Biochemist: The target is the UPF0235 protein DVB33_08995 from a Verrucomicrobiota bacterium: MHDRKNHPSNDSSNGVTRPSLPPPAFITTQADGVTLAIKLQPRASKNEIGESLGCQLRVKVTAAPVDSAANEALLHLLAETLDHPRSKMELIRGHTARQKIVKIYGITAAAIAQRLVGE

The starting design is an 83-residue minibinder: SELERRLRRRARETIAAQREIAEEVGGKALEYWFIFANQVRYVVERAIAEGGEDARRFVAEARREIEELEDMFMEALEEEAAQ

Backbone model:
Amino acid sequence: MHDRKNHPSNDSSNGVTRPSLPPPAFITTQADGVTLAIKLQPRASKNEIGESLGCQLRVKVTAAPVDSAANEALLHLLAETLDHPRSKMELIRGHTARQKIVKIYGITAAAIAQRLVGE
Amino acid sequence: SELERRLRRRARETIAAQREIAEEVGGKALEYWFIFANQVRYVVERAIAEGGEDARRFVAEARREIEELEDMFMEALEEEAAQ
Repeated sequence: MHDRKNHPSNDSSNGVTRPSLPPPAFITTQADGVTLAIKLQPRASKNEIGESLGCQLRVKVTAAPVDSAANEALLHLLAETLDHPRSKMELIRGHTARQKIVKIYGITAAAIAQRLVGE
Repeated sequence: SELERRLRRRARETIAAQREIAEEVGGKALEYWFIFANQVRYVVERAIAEGGEDARRFVAEARREIEELEDMFMEALEEEAAQ
């Protein structure tokens, strides 16, 4: 077992001196906004933002992925979690699929990463 | 190492192969190309840096996800080009 992850700084809570981390793979800067690559886990017990696995952020929803209710739950969760207006968010792909792409205007990739990683 | 250099070169070639048409077509195709390029690059660098069972599991899942994204990219190219 390597202990490389054991070194370190233990000051992950202080945002003033921490250098910017690269965004997670599910966050991509676009010319006019930021996109999130989302994979829905449908038929969950509650709506919640999960963890990233691979290059997609997992989001649990109670509805089927083909329903407009699933899309609304996703956008609502993102707006609340990011403290960012839902009117600045658009589902640009995957209206009836588990793999979805959400575009968000008026916020940086770094800010999104900070809010979704919970650091 | 030579393997690491070959992996990075393969990633750059994969990303570059679609860049010109994505830029020419624009719109959704270009947006999806940025996502594709970002994810391919991230996966290759993580695979090189970490190794081990956890990295292999991450790469396996990421490859499936990138393949789905590539399908969406190709659909967007077809929609724009069919005009």

How does it sit?

Structural biologist: All structures and outcomes here are computed predictions, not measurements. The binder lays its second and third helices against the target's strands and neighbouring loops. On helix 2, Y32 and I35 cover target I101, E31 pairs with target K103, and N38 and Q39 hydrogen-bond to target backbone. Helix 3 reaches target G54 and R93.

Biochemist: The first trial combines F58L and E65P. What happens?

Structural biologist: Both old residues rest on target G54, and E65 also touches Q56 and hydrogen-bonds to the C55 backbone. The variant ranks worse. Neither new residue keeps a steady contact, although binder Y42 and R46 gain some. Proline probably disturbs helix 3, but the effects aren't separable.

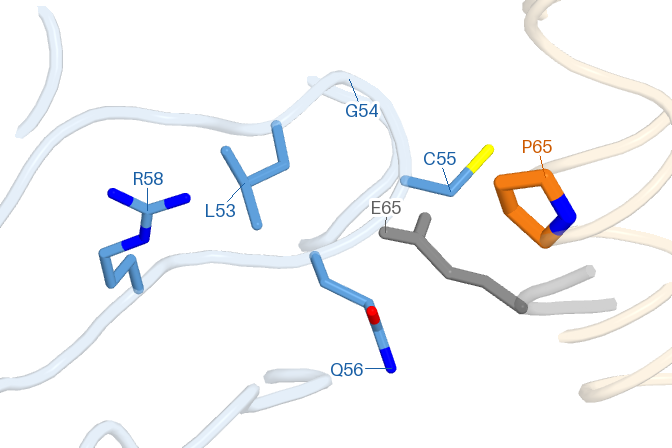
E65P is shown near target G54, C55 and Q56, with the old side chain gray, the new one orange and target residues blue. The close-ups each come from a single predicted structure, whose polar contacts are dashed; some don't hold up in repeat predictions, and the text doesn't count them.

Biochemist: What about E31K with Y32W?

Structural biologist: E31 lies against target Q30 and forms a salt bridge with K103, while Y32 covers R93 and I101. Predicted affinity falls sharply, and no reliable binding arrangement emerges. Lysine may repel K103, or tryptophan may be too bulky.

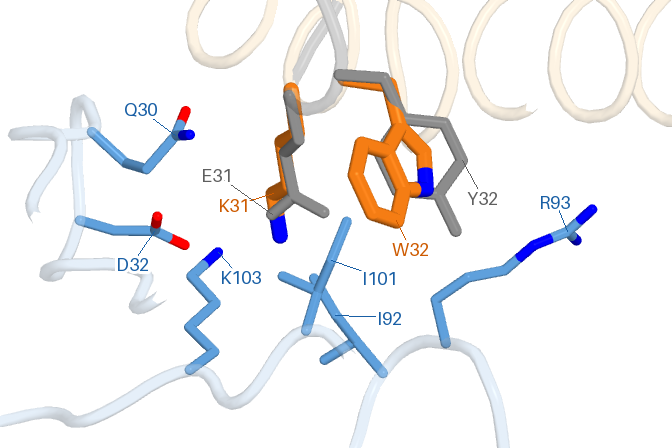
E31K and Y32W are overlaid on the earlier pose beside target Q30, R93, I101 and K103.

Biochemist: And Y42M alone?

Structural biologist: Y42 rests on target A25. The replacement is predicted to be strongly deleterious. Methionine touches P23 and A25, but the binder shifts, gaining contacts at R93 while helix 3 loses G54 and C55. Tyrosine's broad, rigid ring may steady this end better than a flexible chain.

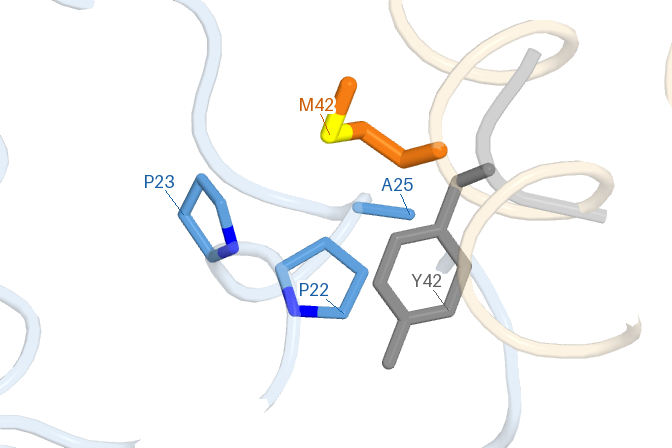
Y42M is shown with target P22, P23 and A25.

Biochemist: Next come K28E and R63E.

Structural biologist: K28 only grazes target I92, and R63 has no lasting contact. The pair ranks better and becomes the incumbent. Neither glutamate holds the target, but the binder resettles: Y42 reaches G54 and E79 pairs with R93, while F34, F58 and E65 give up packing. Less positive charge may suit a surface bearing R93 and K103, though that is only an inference.

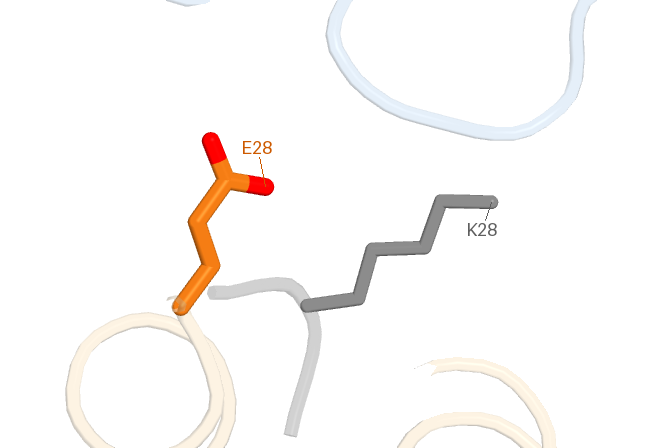
K28E is shown with the old binder overlaid on the new pose and no target residue close enough to draw.

Biochemist: How does E4K with Y42H compare?

Structural biologist: E4 is off the interface, and Y42 now spans target P22, A25 and G54. The modelled interface deteriorates. Histidine hydrogen-bonds to the P23 backbone and touches P24 and A25, but leaves P22 and G54. The smaller ring probably covers these loops less well, although E4K could contribute.

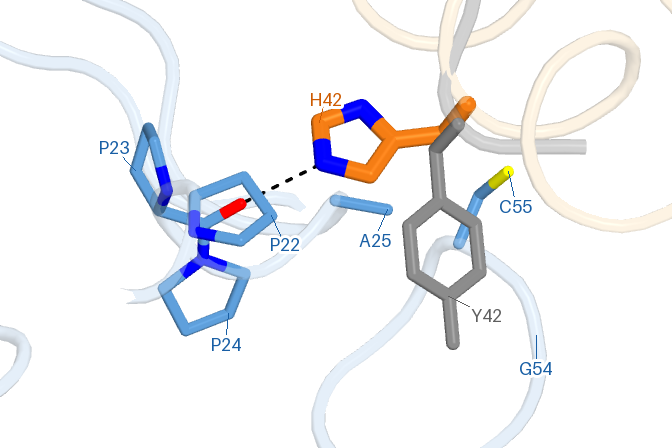
Y42H is shown among target P22, P23, P24, A25 and G54.

Biochemist: Suppose Y42H comes with Q39E instead?

Structural biologist: Y42 has those same contacts, and Q39 lies against target C55, hydrogen-bonding to its backbone. This is far inferior by the score, with no dependable placement. Glutamate lacks glutamine's hydrogen-bond donor, which could explain the steeper fall than in the previous trial.

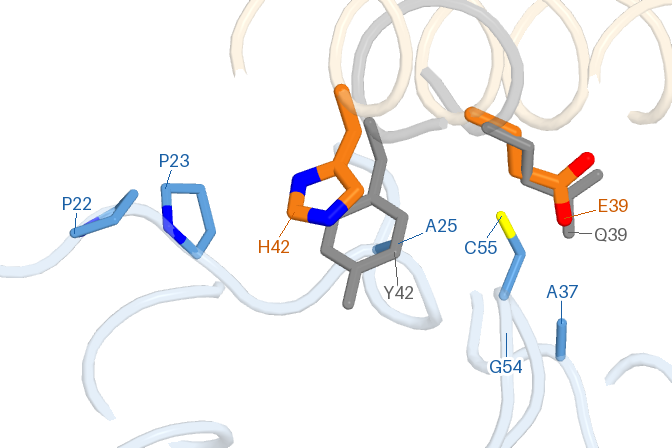
Y42H and Q39E are shown near target P22, A25, G54 and C55.

Biochemist: What do I21R and F58I do?

Structural biologist: Neither old residue contacts the target steadily in the incumbent. Predicted affinity rises, and both replacements are carried forward. The new side chains also stay off the target, so contacts don't explain the gain.

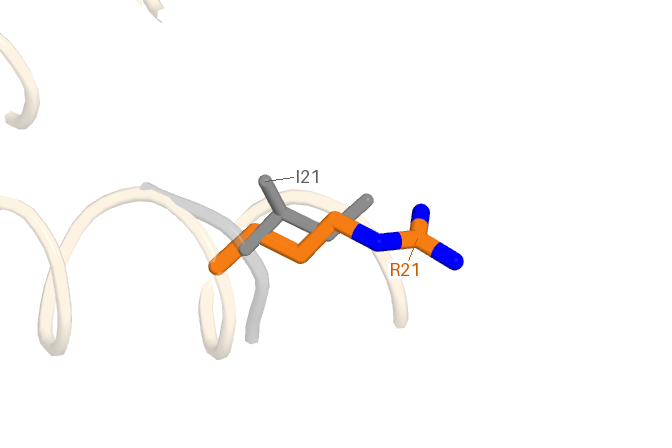
I21R is shown with no target residue near enough to draw.

Biochemist: Now F34E together with N38E?

Structural biologist: F34 brushes target T28, T29 and Q30. N38 hydrogen-bonds to T28 and the backbone of A25 and I27. The variant ranks far worse and finds no convincing pose. A longer, charged side chain probably cannot reproduce asparagine's bonding, though F34E may share the blame.

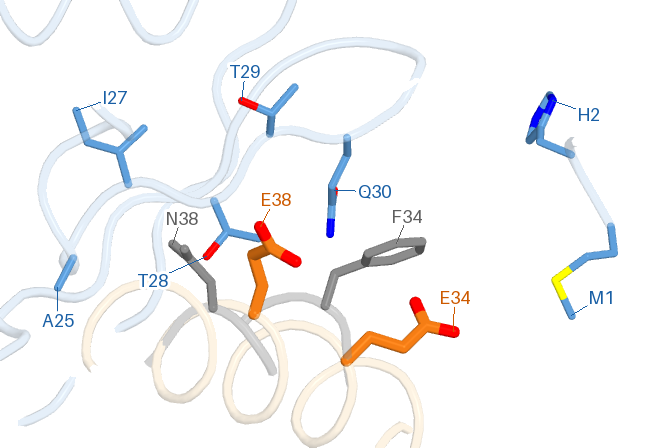
N38E and F34E are shown beside target A25, I27, T28 and Q30.

Biochemist: And E31A with R41Q?

Structural biologist: E31 still engages target Q30 and K103, while R41 just skims H2. The modelled interface deteriorates greatly. The binder shifts, Q41 has no steady partner, and A31 keeps only the backbone hydrogen bond to Q30. Lost side-chain contact at 31 is a plausible cause, but isn't isolated.

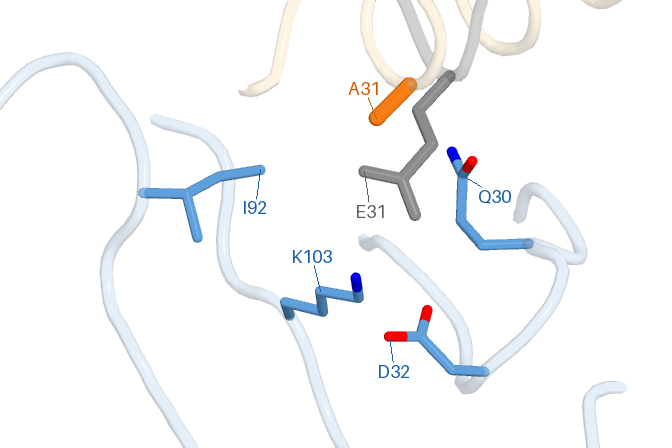
E31A is shown with target Q30, D32, I92 and K103.

Biochemist: What about E4Q plus E31G?

Structural biologist: E4 has no stable target contact, and E31 has its usual partners. The pair is predicted to be highly deleterious, leaving the binder's position uncertain. Glycine offers no side chain for packing and tends to loosen helices, making it the likelier culprit.

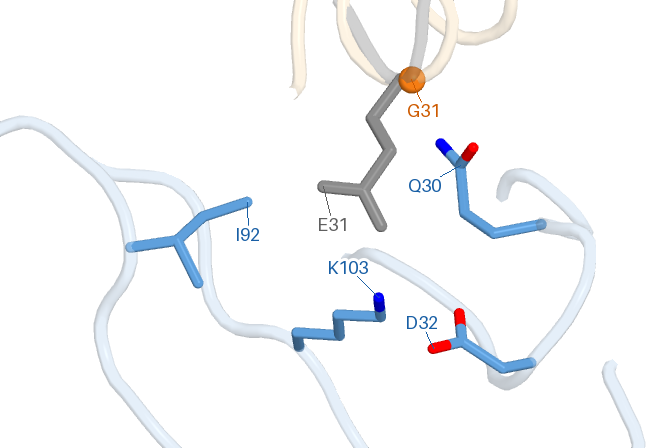
E31G is overlaid on the earlier pose near target Q30 and K103.

Biochemist: How does E79D fare?

Structural biologist: E79 forms a salt bridge with target R93. Predicted affinity drops steeply. Aspartate keeps that bridge, so the contacts don't account for the loss. Its shorter reach or weaker helix preference might matter.

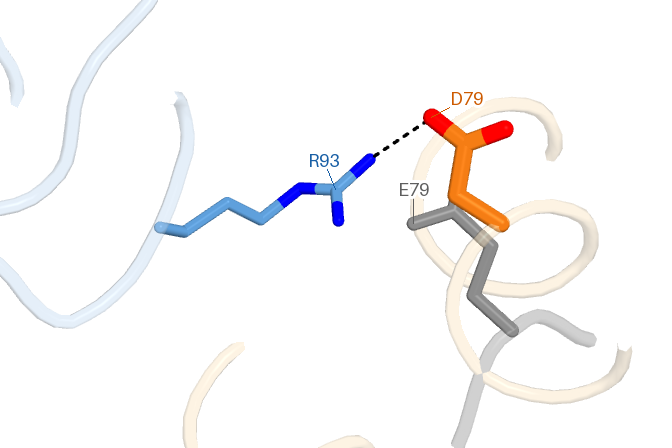
E79D is shown with target R93.

Biochemist: And Y32D?

Structural biologist: Y32 lies across target R93 and I101. The replacement ranks much worse. D32 and binder E80 both gain salt bridges to R93, but position 32 leaves I101, and E31 stops packing against K103. Charge pairing apparently cannot substitute for the ring's nonpolar coverage.

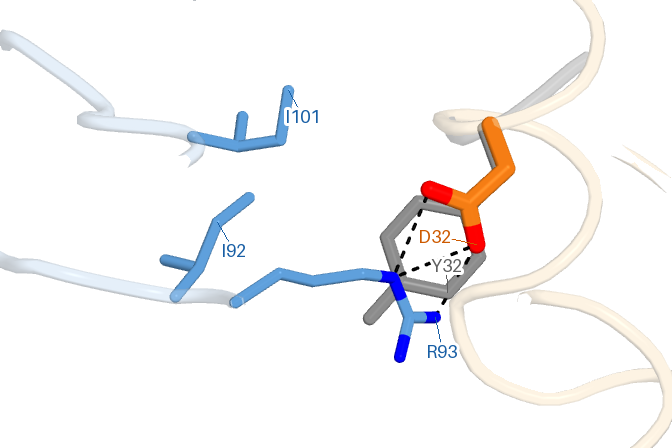
Y32D is shown with target I92, R93 and I101.

Biochemist: What happens with F34N?

Structural biologist: F34 has only glancing contact with target T28, T29 and Q30. The modelled interface improves, making this the incumbent. Asparagine settles against Q30 and hydrogen-bonds to it. A small amide seems to suit this polar spot better than a loosely placed ring.

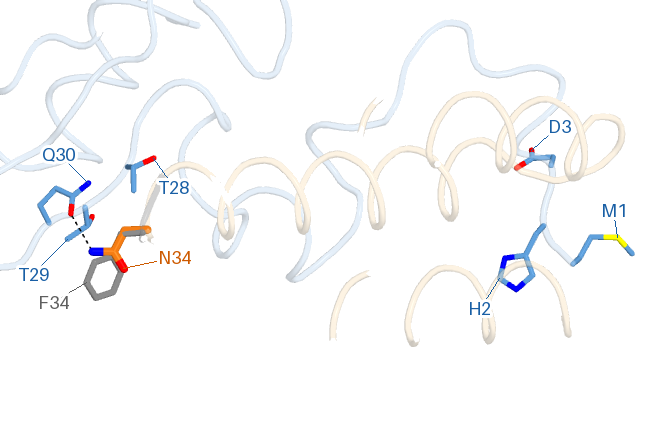
F34N is shown beside target T28, T29 and Q30.

Biochemist: Then Q39L?

Structural biologist: Q39 still touches target C55 and bonds to its backbone. Leucine is far inferior by the score, and no trustworthy pose results. It is similar in size but has no side-chain hydrogen bonding, suggesting that this position needs the amide.

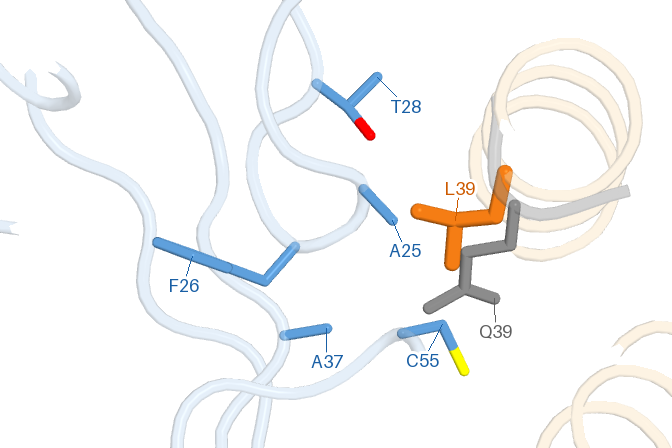
Q39L is shown near target A25, F26, A37 and C55.

Biochemist: How about E31H with A76D?

Structural biologist: E31 meets target Q30 and K103, and A76 sits against R93. Predicted affinity falls a long way, with no well-defined docking. Histidine's ring may fit poorly, or aspartate may crowd alanine's close contact. This trial cannot distinguish them.

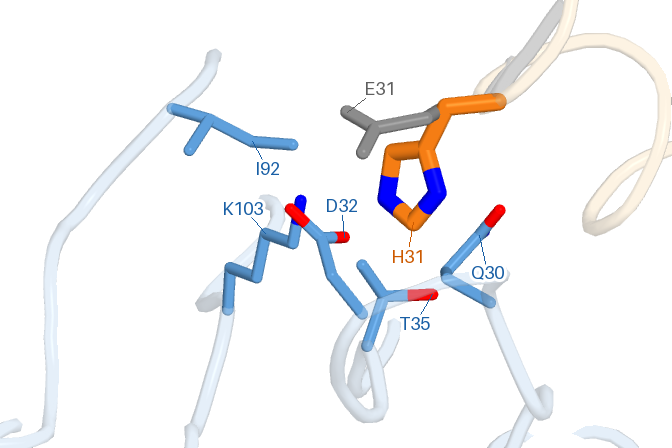
E31H is overlaid on the earlier pose near target Q30, T35 and K103.

Biochemist: And Y32N with Q39D?

Structural biologist: Y32 covers target R93 and I101 and now hydrogen-bonds to the I92 backbone, while Q39 holds C55. The combination ranks far worse and cannot be placed with confidence. Losing either the ring or the amide could suffice, judging from the single replacements at these positions.

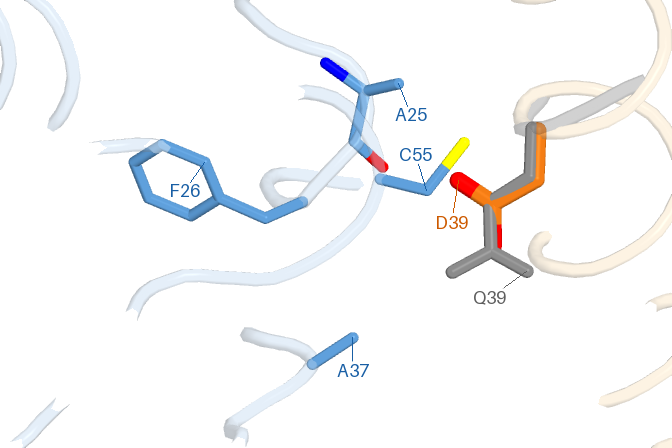
Q39D is overlaid on the earlier pose near target A25, A37 and C55.

Biochemist: What does E31L do?

Structural biologist: E31 touches target Q30 and bridges to K103, but also sits near the like-charged D32. The replacement is predicted to be about neutral, so the incumbent stays. Leucine keeps the backbone bond to Q30 and packs against target Q30, T35, I92 and K103, while binder Y32 loses its hydrogen bond. The salt bridge seems dispensable when extra packing and less repulsion compensate.

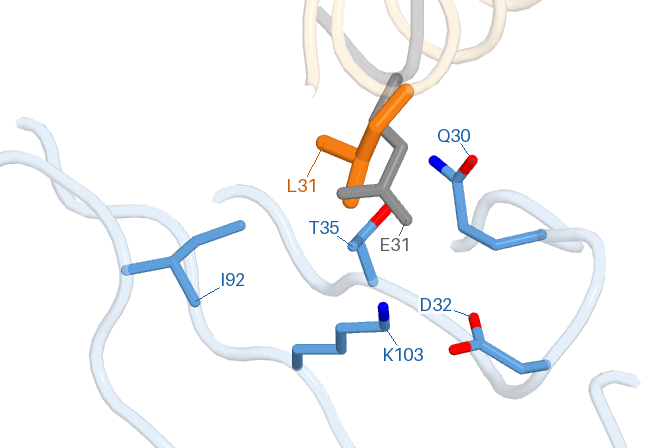
E31L is shown among target Q30, D32, T35, I92 and K103.

Biochemist: Which design comes out best overall?

Structural biologist: The one carrying I21R, K28E, F34N, F58I and R63E. It ranks far better than the start, with a confidently predicted interface: SELERRLRRRARETIAAQRERAEEVGGEALEYWNIFANQVRYVVERAIAEGGEDARRIVAEAEREIEELEDMFMEALEEEAAQ

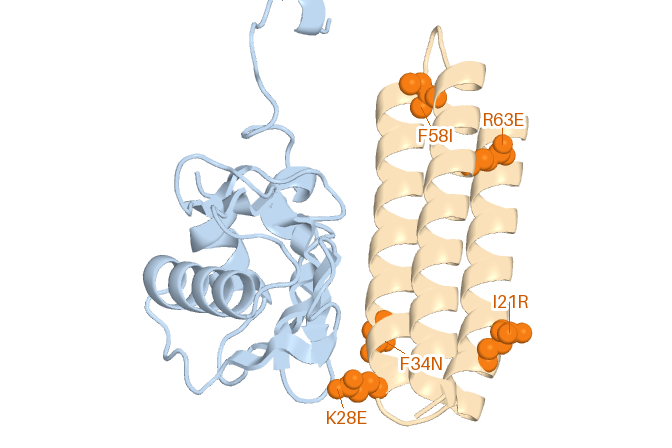
The final complex shows the target in pale blue, the binder in pale orange and the changed side chains as orange spheres.

Biochemist: So what does this target want from a binder?

Structural biologist: The predictions favor helix 2 as the main anchor. They favor tyrosine at 32 over target R93 and I101, and at 42 against A25 and G54. I35 packs between these on target T28, T35 and I101, though it is never varied. Amides suit the polar sites: N34 at target Q30, N38 at T28 and the nearby backbone, and Q39 at C55. Position 31 accepts glutamate or leucine, both able to pack against Q30 and K103. On helix 3, M72 touches target Q99, while A76 and E79 meet R93.

The predictions disfavor methionine at 42, leucine at 39, and aspartate at 32 or 79, even where it makes a salt bridge. On weaker evidence from paired replacements, they also discourage tiny or basic residues at 31, acids at 38 or 39, histidine at 42 and proline within helix 3.